One serine stands out on the surface of this target, an acyl carrier protein homolog from Mycoplasmoides: in acyl carrier proteins, the serine of the DSL motif is where the phosphopantetheine arm is attached. The binder is a nanobody that settles over this serine and the helices beside it.

Target sequence: MQTHEILLKIKEIAKSKNFNLNLDEKTINQPLRELKIDSLDMFSIVVSLENEFGISFDDEKLMNLKNLADLVLEVKNLLAKKGV

Starting binder sequence: QVQLVESGGGSVQAGGSLRLSCAASGSISDFSIMAWFRQAPGKGREGVAVIGSGTVYRDAVKGRFTISQDNAKNTLYLQMNSLKPEDTAMYYCAAERDSDGNFFPVSSLFYSYWGQGTQVTVSS

Here is the predicted structure of the unmutated complex.
């Protein structure tokens, strides 16, 4: 699955939780704290990604993510492992 | 320091209910965030419910589980209704004092304080 498709899914999940993410190139590279997403909303997004893609995030790698682009890359990596 | 002790686990038939308690040896108002995690045999720990400025739930339990706390009793609760065999797991209470700058309470590494767990078994 391509980066753009993953970004669209994140936007759909966020919208379903009643907040609108603008996922343009500069926004996905901003530090997470600058996006005004609180940690409880991030819990919901991560859980929804796990369900939607049938993946399981590694706890340590999650704690090291700095921005949304890192999250997308980790989703891609997990999908690649699932397909191999 | 603060110790967390879960209770209320047990065996129940599918469709049944259980109420888990997590008693703290100190004030739970000192924690900015508390959570329930579960671990099924052969799987990693997964967060099921989190309470902080509000509450959030893993989709698989939403509408069936309710997290709450009673500050006067220093106790966190998980009310578990409409239980399914898939809910069978060891359930853990978790807590964290300082969550500034951290964004992933879904991760077990977010939490510094843990109970030893209480077993929940749901038979079909």
């Amino acid at each position: 699955m391509q980066t753009h498709e993953i970004l669209l899914k994140i936007k759909e999940i966020a919208k379903s939780k009643n907040f609108n993410l603008n996922l343009d190139e500069k926004t996905i590279n901003q530090p997470l704290r600058e996006l005004k997403i609180d940690s409880l909303d991030m819990f919901s997004i991560v859980v929804s990604l796990e369900n939607e893609f049938g993946i399981s995030f590694d706890d340590e790698k999650l704690m090291n993510l700095k921005n949304l682009a890192d999250l997308v890359l980790e989703v891609k990596n997990l999908l690649a492992k699932k397909g191999v | 320091q603060v110790q967390l002790v879960e209770s209320g686990g047990g065996s129940v038939q599918a469709g049944g209910s259980l109420r888990l308690s997590c008693a703290a040896s100190g004030s739970i108002s000192d924690f900015s965030i508390m959570a329930w995690f579960r671990q099924a045999p052969g799987k990693g720990r997964e967060g099921v419910a989190v309470i902080g400025s509000g509450t959030v739930y893993r989709d698989a339990v939403k509408g069936r589980f309710t997290i709450s706390q009673d500050n006067a009793k220093n106790t966190l609760y998980l009310q578990m209704n409409s239980l399914k065999p898939e809910d069978t797991a060891m359930y853990y209470c978790a807590a964290e004092r300082d969550s500034d700058g951290n964004f992933f309470p879904v991760s077990s590494l977010f939490y510094s304080y843990w109970g030893q767990g209480t077993q929940v078994t749901v038979s079909s």

In the target numbering that serine is S39. Next to it lie greasy residues (L40, F43, V46, V47, L62, M63) and charged ones (K17, E50, D59, E60). In the starting model, the binder's third loop brings F103 to the target's L32 and R33, and F104 to L32, M42, V46, L62 and L65. Its second loop places R58 by the target's E50 and D59 by the target's K17. Both chains have a D59, so the owner is always stated.

The structures are computed models, and every effect on binding reported here comes from a calculated interface score rather than a laboratory measurement. Each variant is compared with the reference, the best design so far, which changes only when a variant outranks it.

## P to A at position 105

Problem: In the reference, the binder's P105 sits in the third loop and rests against the target's S39. The variant carries one mutation, P to A at position 105. Does the smaller side chain serve as well?

Solution: The variant ranks worse, so the reference stays. A105 has no placement the model can commit to, and the contact with S39 can no longer be relied on. Alanine offers less surface than proline, which may leave S39 less well covered.

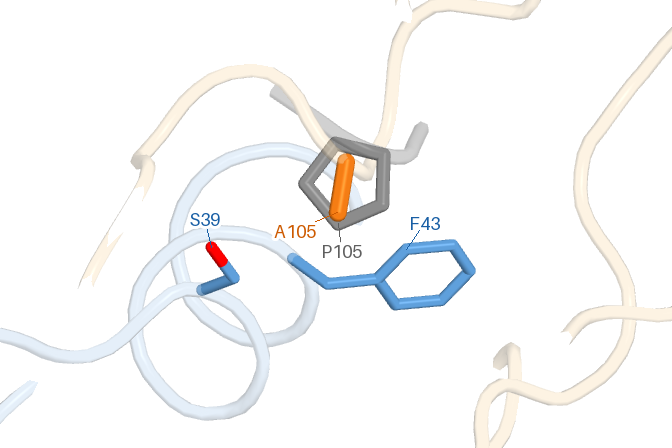
Close-up of P to A at position 105, with the target's S39 and F43; the old side chain is gray, the new one orange and the target's residues blue. Only one of the repeated predictions is pictured each time, with dashes for its possible hydrogen bonds; the text follows the consensus of the predictions, so the two can differ.

## F to R at position 110

Problem: F110, near the end of the binder's third loop, packs against the target's M63. The mutation is F to R at position 110. Can a long, charged side chain take over from an aromatic one here?

Solution: Predicted affinity is lower, and the reference is kept. R110 makes only slight contact with M63. A likely reason is polarity: methionine is a greasy partner, and arginine brings a charge where phenylalanine brought a nonpolar ring.

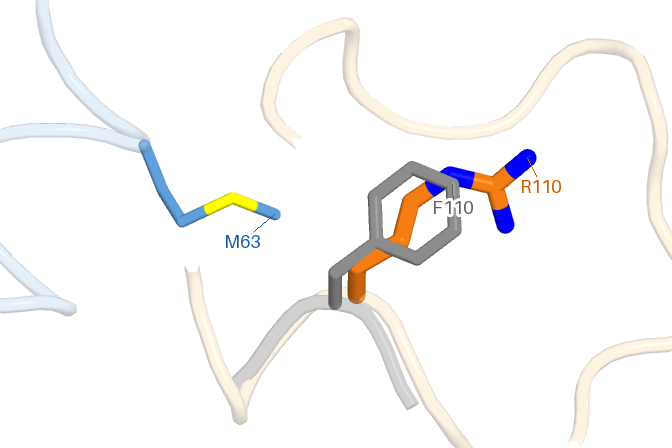
Close-up of F to R at position 110, with the target's M63.

## P to N at position 105 with V to R at position 106

Problem: Two neighbors change together. P105 lies on the target's S39, while V106 packs against F43 and V46. The mutations are P to N at position 105 and V to R at position 106. What do two polar side chains do in this spot?

Solution: The variant scores level with the reference, which therefore stays. The new contacts look rich. The side chain of N105 hydrogen-bonds to the backbone of S39 and packs on F43. R106 touches F43, V46, F57 and L62, forms salt bridges with the target's E50 and D59, and hydrogen-bonds to the backbone of F57. The binder's L109 also reaches M63. These contacts do not explain why the prediction fails to improve, and the pair hides what each mutation contributes.

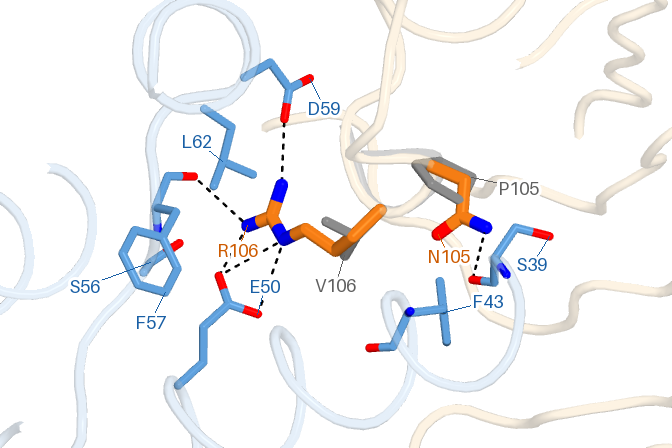
Close-up of P to N at position 105 and V to R at position 106, with the target's S39, F43, E50, S56, F57, D59 and L62.

## S to T at positions 107 and 108

Problem: The side chain of S107 hydrogen-bonds to the backbone of the target's D59, and S107 also packs on D59, L62 and M63. S108 hydrogen-bonds to the same D59, through its own backbone as well as its side chain. Both mutations are S to T, at positions 107 and 108. Is one extra methyl group on each harmless?

Solution: Computed binding goes down by a large margin, and the reference is unchanged. Neither threonine is placed with any certainty. Since threonine keeps serine's hydroxyl, added size at one or both positions is the likelier trouble, though the pair cannot say which.

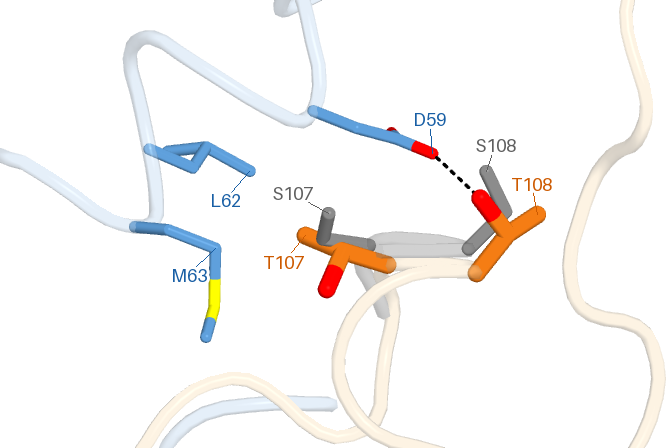
Close-up of S to T at positions 107 and 108, with the target's D59, L62 and M63.

## I to Q at position 33 with P to T at position 105

Problem: I33, in the binder's first loop, only grazes the target's S39 and L40. P105 packs on S39. The mutations are I to Q at position 33 and P to T at position 105. How much can change at a residue that hardly meets the target?

Solution: The variant is predicted to bind far worse, and the reference holds. The model gives no dependable position for Q33 or T105. Putting a polar glutamine near greasy L40 may carry a cost, but the two mutations arrive together and neither can be singled out.

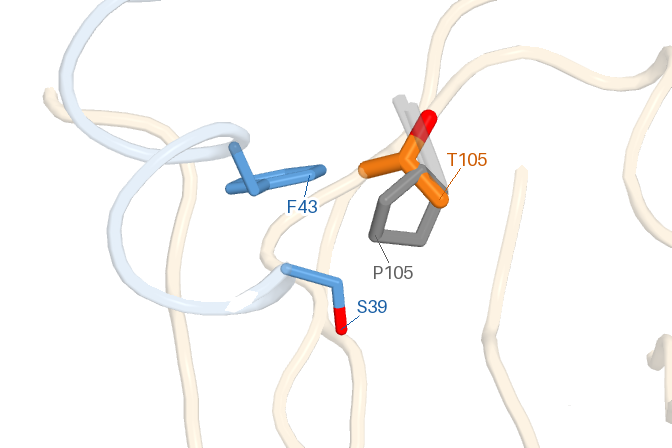
Close-up of P to T at position 105, the variant laid onto the earlier design's pose, with the target's S39 and F43.

## V to I at position 106

Problem: V106 packs against the target's F43 and V46. The mutation, V to I at position 106, keeps the side chain nonpolar and makes it slightly larger. Does more grease on a greasy patch help?

Solution: This variant scores below the reference and is not carried forward. I106 touches the same F43 and V46. Around it, F103 gains I37 and L109 gains M63, while F110 loses its packing on M63 and K62 is no longer close to the like-charged K17. With gains and losses so mixed, the contacts do not settle the matter; the lost contact between F110 and M63 may be part of it.

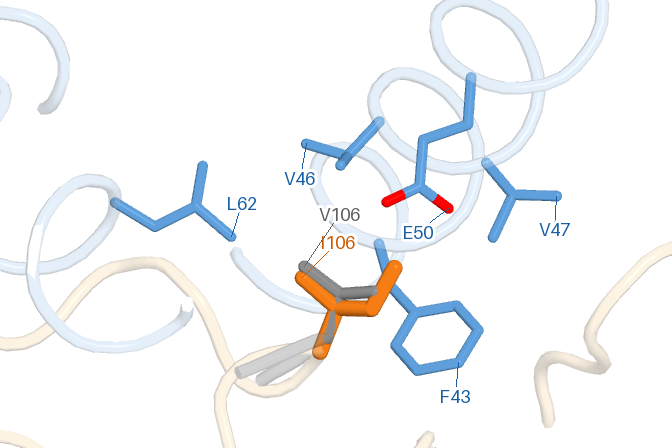
Close-up of V to I at position 106, with the target's F43, V46, V47, E50 and L62.

## F to Y at position 103 with F to L at position 104

Problem: F103 packs on the target's L32 and R33, and F104 on L32, M42, V46, L62 and L65. The mutations are F to Y at position 103 and F to L at position 104. One adds a hydroxyl to the ring; the other removes the ring but stays nonpolar. Is the patch particular about this?

Solution: The variant ranks below the reference, which remains in place. Both new side chains lack a trustworthy pose. Leucine is smaller than phenylalanine and may fill the nonpolar patch less completely, but the tyrosine could equally share the blame.

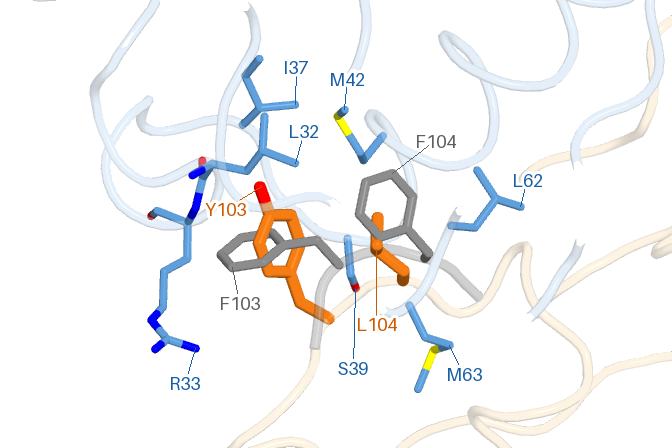
Close-up of F to Y at position 103 and F to L at position 104, with the target's L32, R33, I37, S39, M42, L62 and M63.

## S to F at position 107 with F to W at position 110

Problem: S107 hydrogen-bonds through its side chain to the backbone of the target's D59 and packs on D59, L62 and M63. F110 packs on M63. The mutations are S to F at position 107 and F to W at position 110. Would more aromatic surface pay off beside M63?

Solution: Predicted affinity is much lower, so the reference is retained. Neither F107 nor W110 can be located reliably. Phenylalanine is far bulkier than serine and has no hydroxyl with which to hydrogen-bond, a plausible handicap, although the tryptophan's share remains unknown.

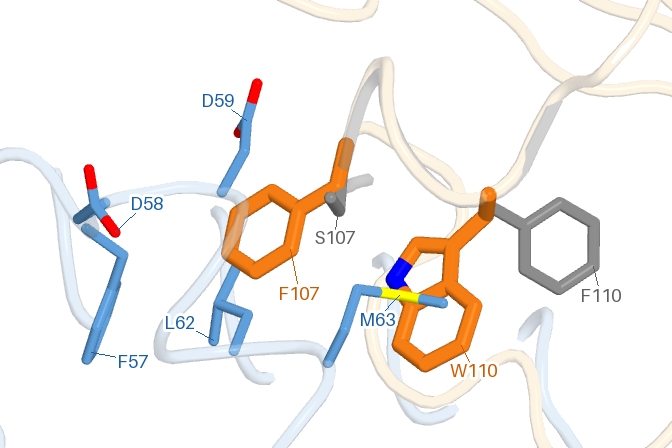
Close-up of S to F at position 107 and F to W at position 110, the variant laid onto the earlier design's pose, with the target's F57, D58, D59, L62 and M63.

## S to R at position 108

Problem: S108 hydrogen-bonds to the target's D59 through both its backbone and its side chain. The single mutation is S to R at position 108. Is a long, positively charged side chain a fair exchange for those hydrogen bonds?

Solution: The variant is predicted to bind better, and it becomes the new reference. R108 packs on the target's D59 and forms a salt bridge with it. Nearby, P105 now also touches F43, and L109 touches M63. The probable reason is charge: arginine is positive and D59 is negative.

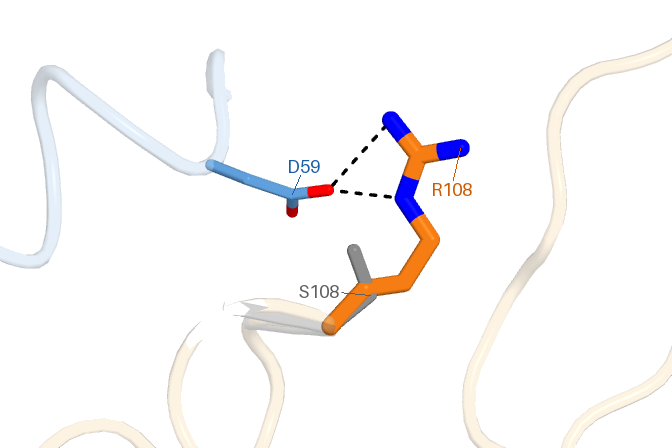
Close-up of S to R at position 108, with the target's D59.

## P to L at position 105

Problem: In the new reference, P105 packs on the target's S39 and F43. The mutation is P to L at position 105. With F43 in reach, does a larger nonpolar side chain gain ground?

Solution: It scores far below the reference, which keeps its proline. L105 has no clear position in the model. Leucine is bulkier than proline and may be too large for the space. As the smaller alanine also ranks worse, though against the earlier reference, proline's size may simply suit this spot.

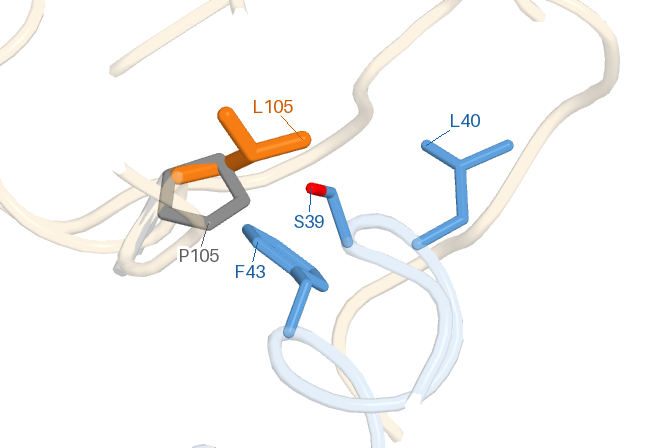
Close-up of P to L at position 105, with the target's S39, L40 and F43.

## R to I at position 58 with R to Y at position 108

Problem: The binder has two arginines facing acidic residues. R58, in the second loop, packs on the target's V47 and forms a salt bridge with E50; R108 does the same kind of work at the target's D59. The mutations are R to I at position 58 and R to Y at position 108. Can uncharged side chains stand in?

Solution: Computed binding falls steeply, and the reference stands. I58 and Y108 are both left without a firm placement. Each mutation removes a positive charge that faced a negative one, which probably explains much of the drop, but the pair does not divide the loss between them.

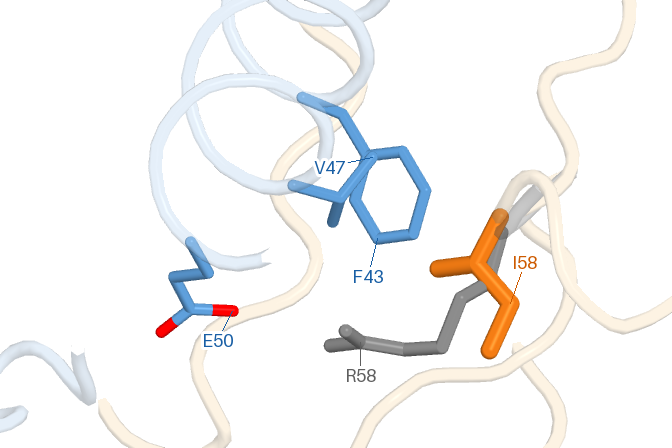
Close-up of R to I at position 58, the variant laid onto the earlier design's pose, with the target's F43, V47 and E50.

## S to K at position 107

Problem: S107 still hydrogen-bonds through its side chain to the backbone of the target's D59, and packs on D59 and M63. The mutation is S to K at position 107. Does another positive charge beside D59 add to the effect of R108?

Solution: The variant ranks far worse, leaving the reference as it is. No contact of K107 can be read with confidence. Whatever its charge might offer, lysine is much larger than serine, and its bulk is the likelier obstacle.

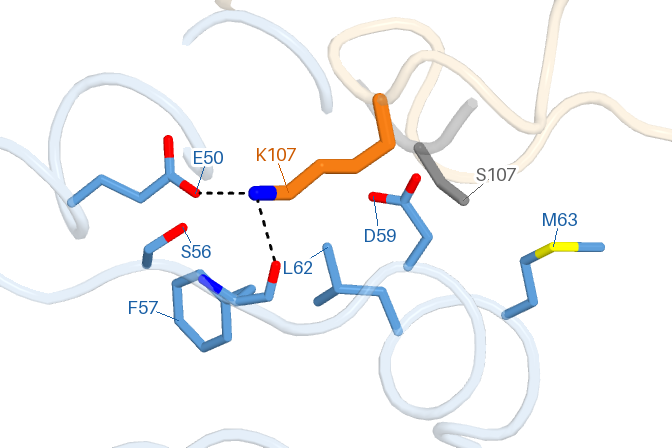
Close-up of S to K at position 107, with the target's E50, S56, F57, D59, L62 and M63.

## F to L at position 104 with F to R at position 110

Problem: F104 covers the target's L32, M42, V46, L62 and L65, and F110 packs on M63. The mutations are F to L at position 104 and F to R at position 110. What remains when both rings are gone?

Solution: Predicted affinity drops sharply, and the reference does not change. The model cannot place L104 or R110 securely. Both mutations take aromatic surface away from nonpolar residues, a likely cause. R110 alone also ranks worse against the earlier reference, but how much L104 adds is not isolated.

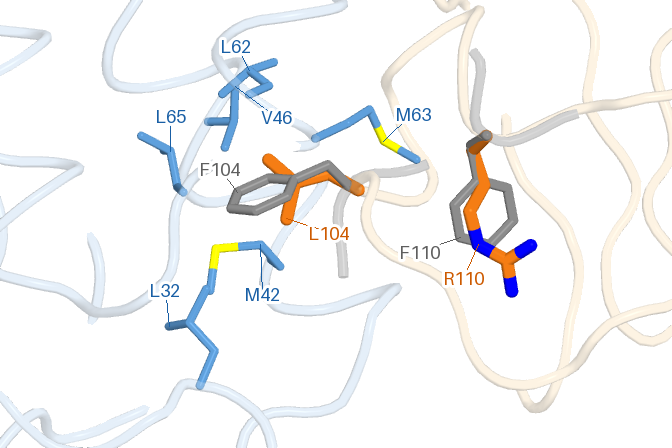
Close-up of F to L at position 104 and F to R at position 110, the variant laid onto the earlier design's pose, with the target's L32, M42, V46, L62, M63 and L65.

## P to S at position 105 with S to T at position 107

Problem: P105 packs on the target's S39 and F43. S107 packs on D59 and M63, and its side chain hydrogen-bonds to the backbone of D59. The mutations are P to S at position 105 and S to T at position 107. Are two such modest changes tolerated?

Solution: The variant is predicted to bind much worse than the reference, which is kept. Both S105 and T107 lack a settled pose. Serine gives F43 less nonpolar surface than proline, and threonine is bulkier than serine; either could matter, and the pair does not tell them apart.

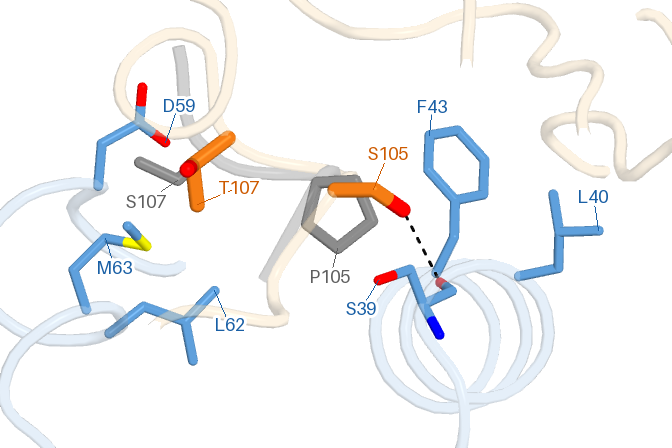
Close-up of P to S at position 105 and S to T at position 107, with the target's S39, L40, F43, D59, L62 and M63.

## V to A at position 56 with E to V at position 96

Problem: V56, in the second loop, packs on the target's L40 and F43. E96, at the start of the third loop, has no steady contact with the target. The mutations are V to A at position 56 and E to V at position 96. Does trimming one contact and changing a residue away from the target matter?

Solution: The variant scores above the reference and replaces it. A56 keeps F43 but gives up L40, and V96 still has no steady contact. Elsewhere, the binder's D59 gains a hydrogen bond to the target's S48. The contacts do not clearly account for the improvement, and neither mutation can claim it alone.

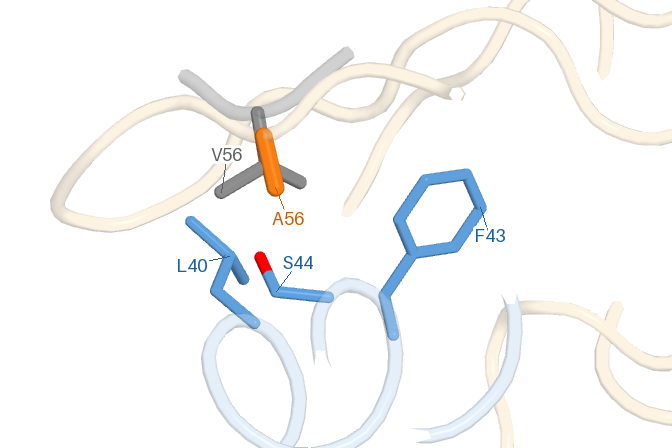
Close-up of V to A at position 56, with the target's L40, F43 and S44.

## G to P at position 52 with D to E at position 59

Problem: G52, in the second loop, just brushes the target's L40. The binder's D59 forms a salt bridge with the target's K17 and hydrogen-bonds to S48 and N51. The mutations are G to P at position 52 and D to E at position 59. Glutamate has the same charge as aspartate, so is it an equal substitute?

Solution: It ranks far worse, and the reference remains. P52 still only brushes L40. E59 packs on N51 but loses the salt bridge and both hydrogen bonds, while R58 loses its packing on V47. Glutamate's extra length may not suit this spot, though the proline may contribute too.

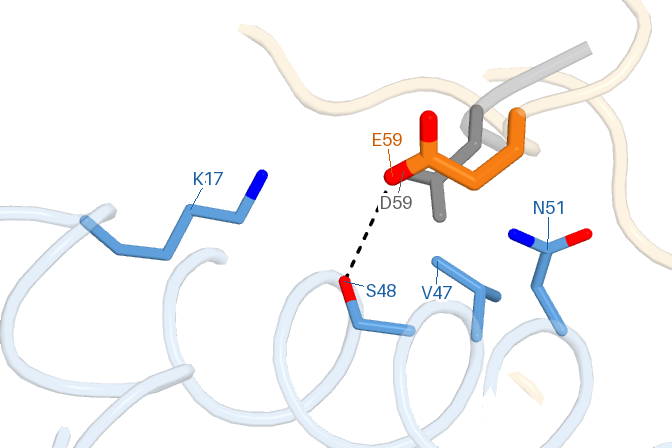
Close-up of D to E at position 59, with the target's K17, V47, S48 and N51.

## The best design

The last reference is the overall best. It differs from the start by S to R at position 108, V to A at position 56 and E to V at position 96, and it ranks far better than the start. The model is moderately confident of its interface.

Final binder sequence: QVQLVESGGGSVQAGGSLRLSCAASGSISDFSIMAWFRQAPGKGREGVAVIGSGTAYRDAVKGRFTISQDNAKNTLYLQMNSLKPEDTAMYYCAAVRDSDGNFFPVSRLFYSYWGQGTQVTVSS

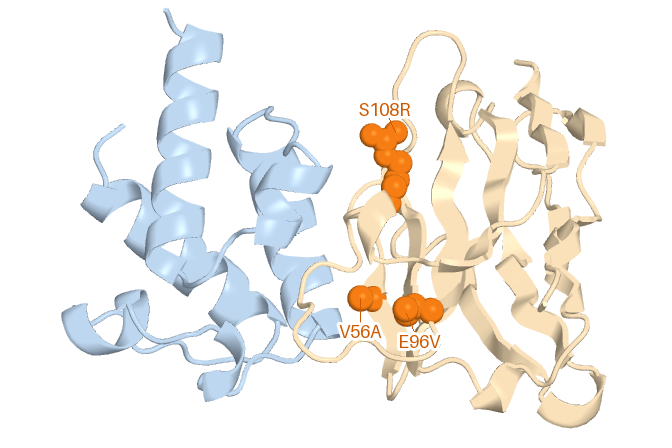
The whole final complex, with the target in pale blue, the binder in pale orange, and the side chains that differ from the start as orange spheres.

## What this target wants from a binder

The predictions favor a nonpolar center with charges matched around it. At position 104, a large aromatic side chain suits the patch formed by the target's L32, M42, V46, L62, M63 and L65; leucine loses there twice, both times with a companion mutation. At position 110, phenylalanine suits M63 better than arginine does.

Position 105 favors proline against S39 and F43. Alanine and leucine each lose alone, serine and threonine lose in pairs, and asparagine breaks even only alongside R106. At position 106, valine is preferred to isoleucine. V50 also packs on L40 and F43 but is never varied.

Position 107 calls for a small serine that can hydrogen-bond to the backbone of the target's D59. Lysine alone is much worse, and threonine and phenylalanine do badly in pairs, so bulk is best avoided here.

Charge should oppose charge. Arginine at position 108, facing the target's D59, is the clearest single gain. Arginine at position 58 faces E50, and aspartate at position 59 faces K17; the evidence for keeping these two comes only from paired mutations. Alanine at position 56 is acceptable in the best design, but its own effect is unknown.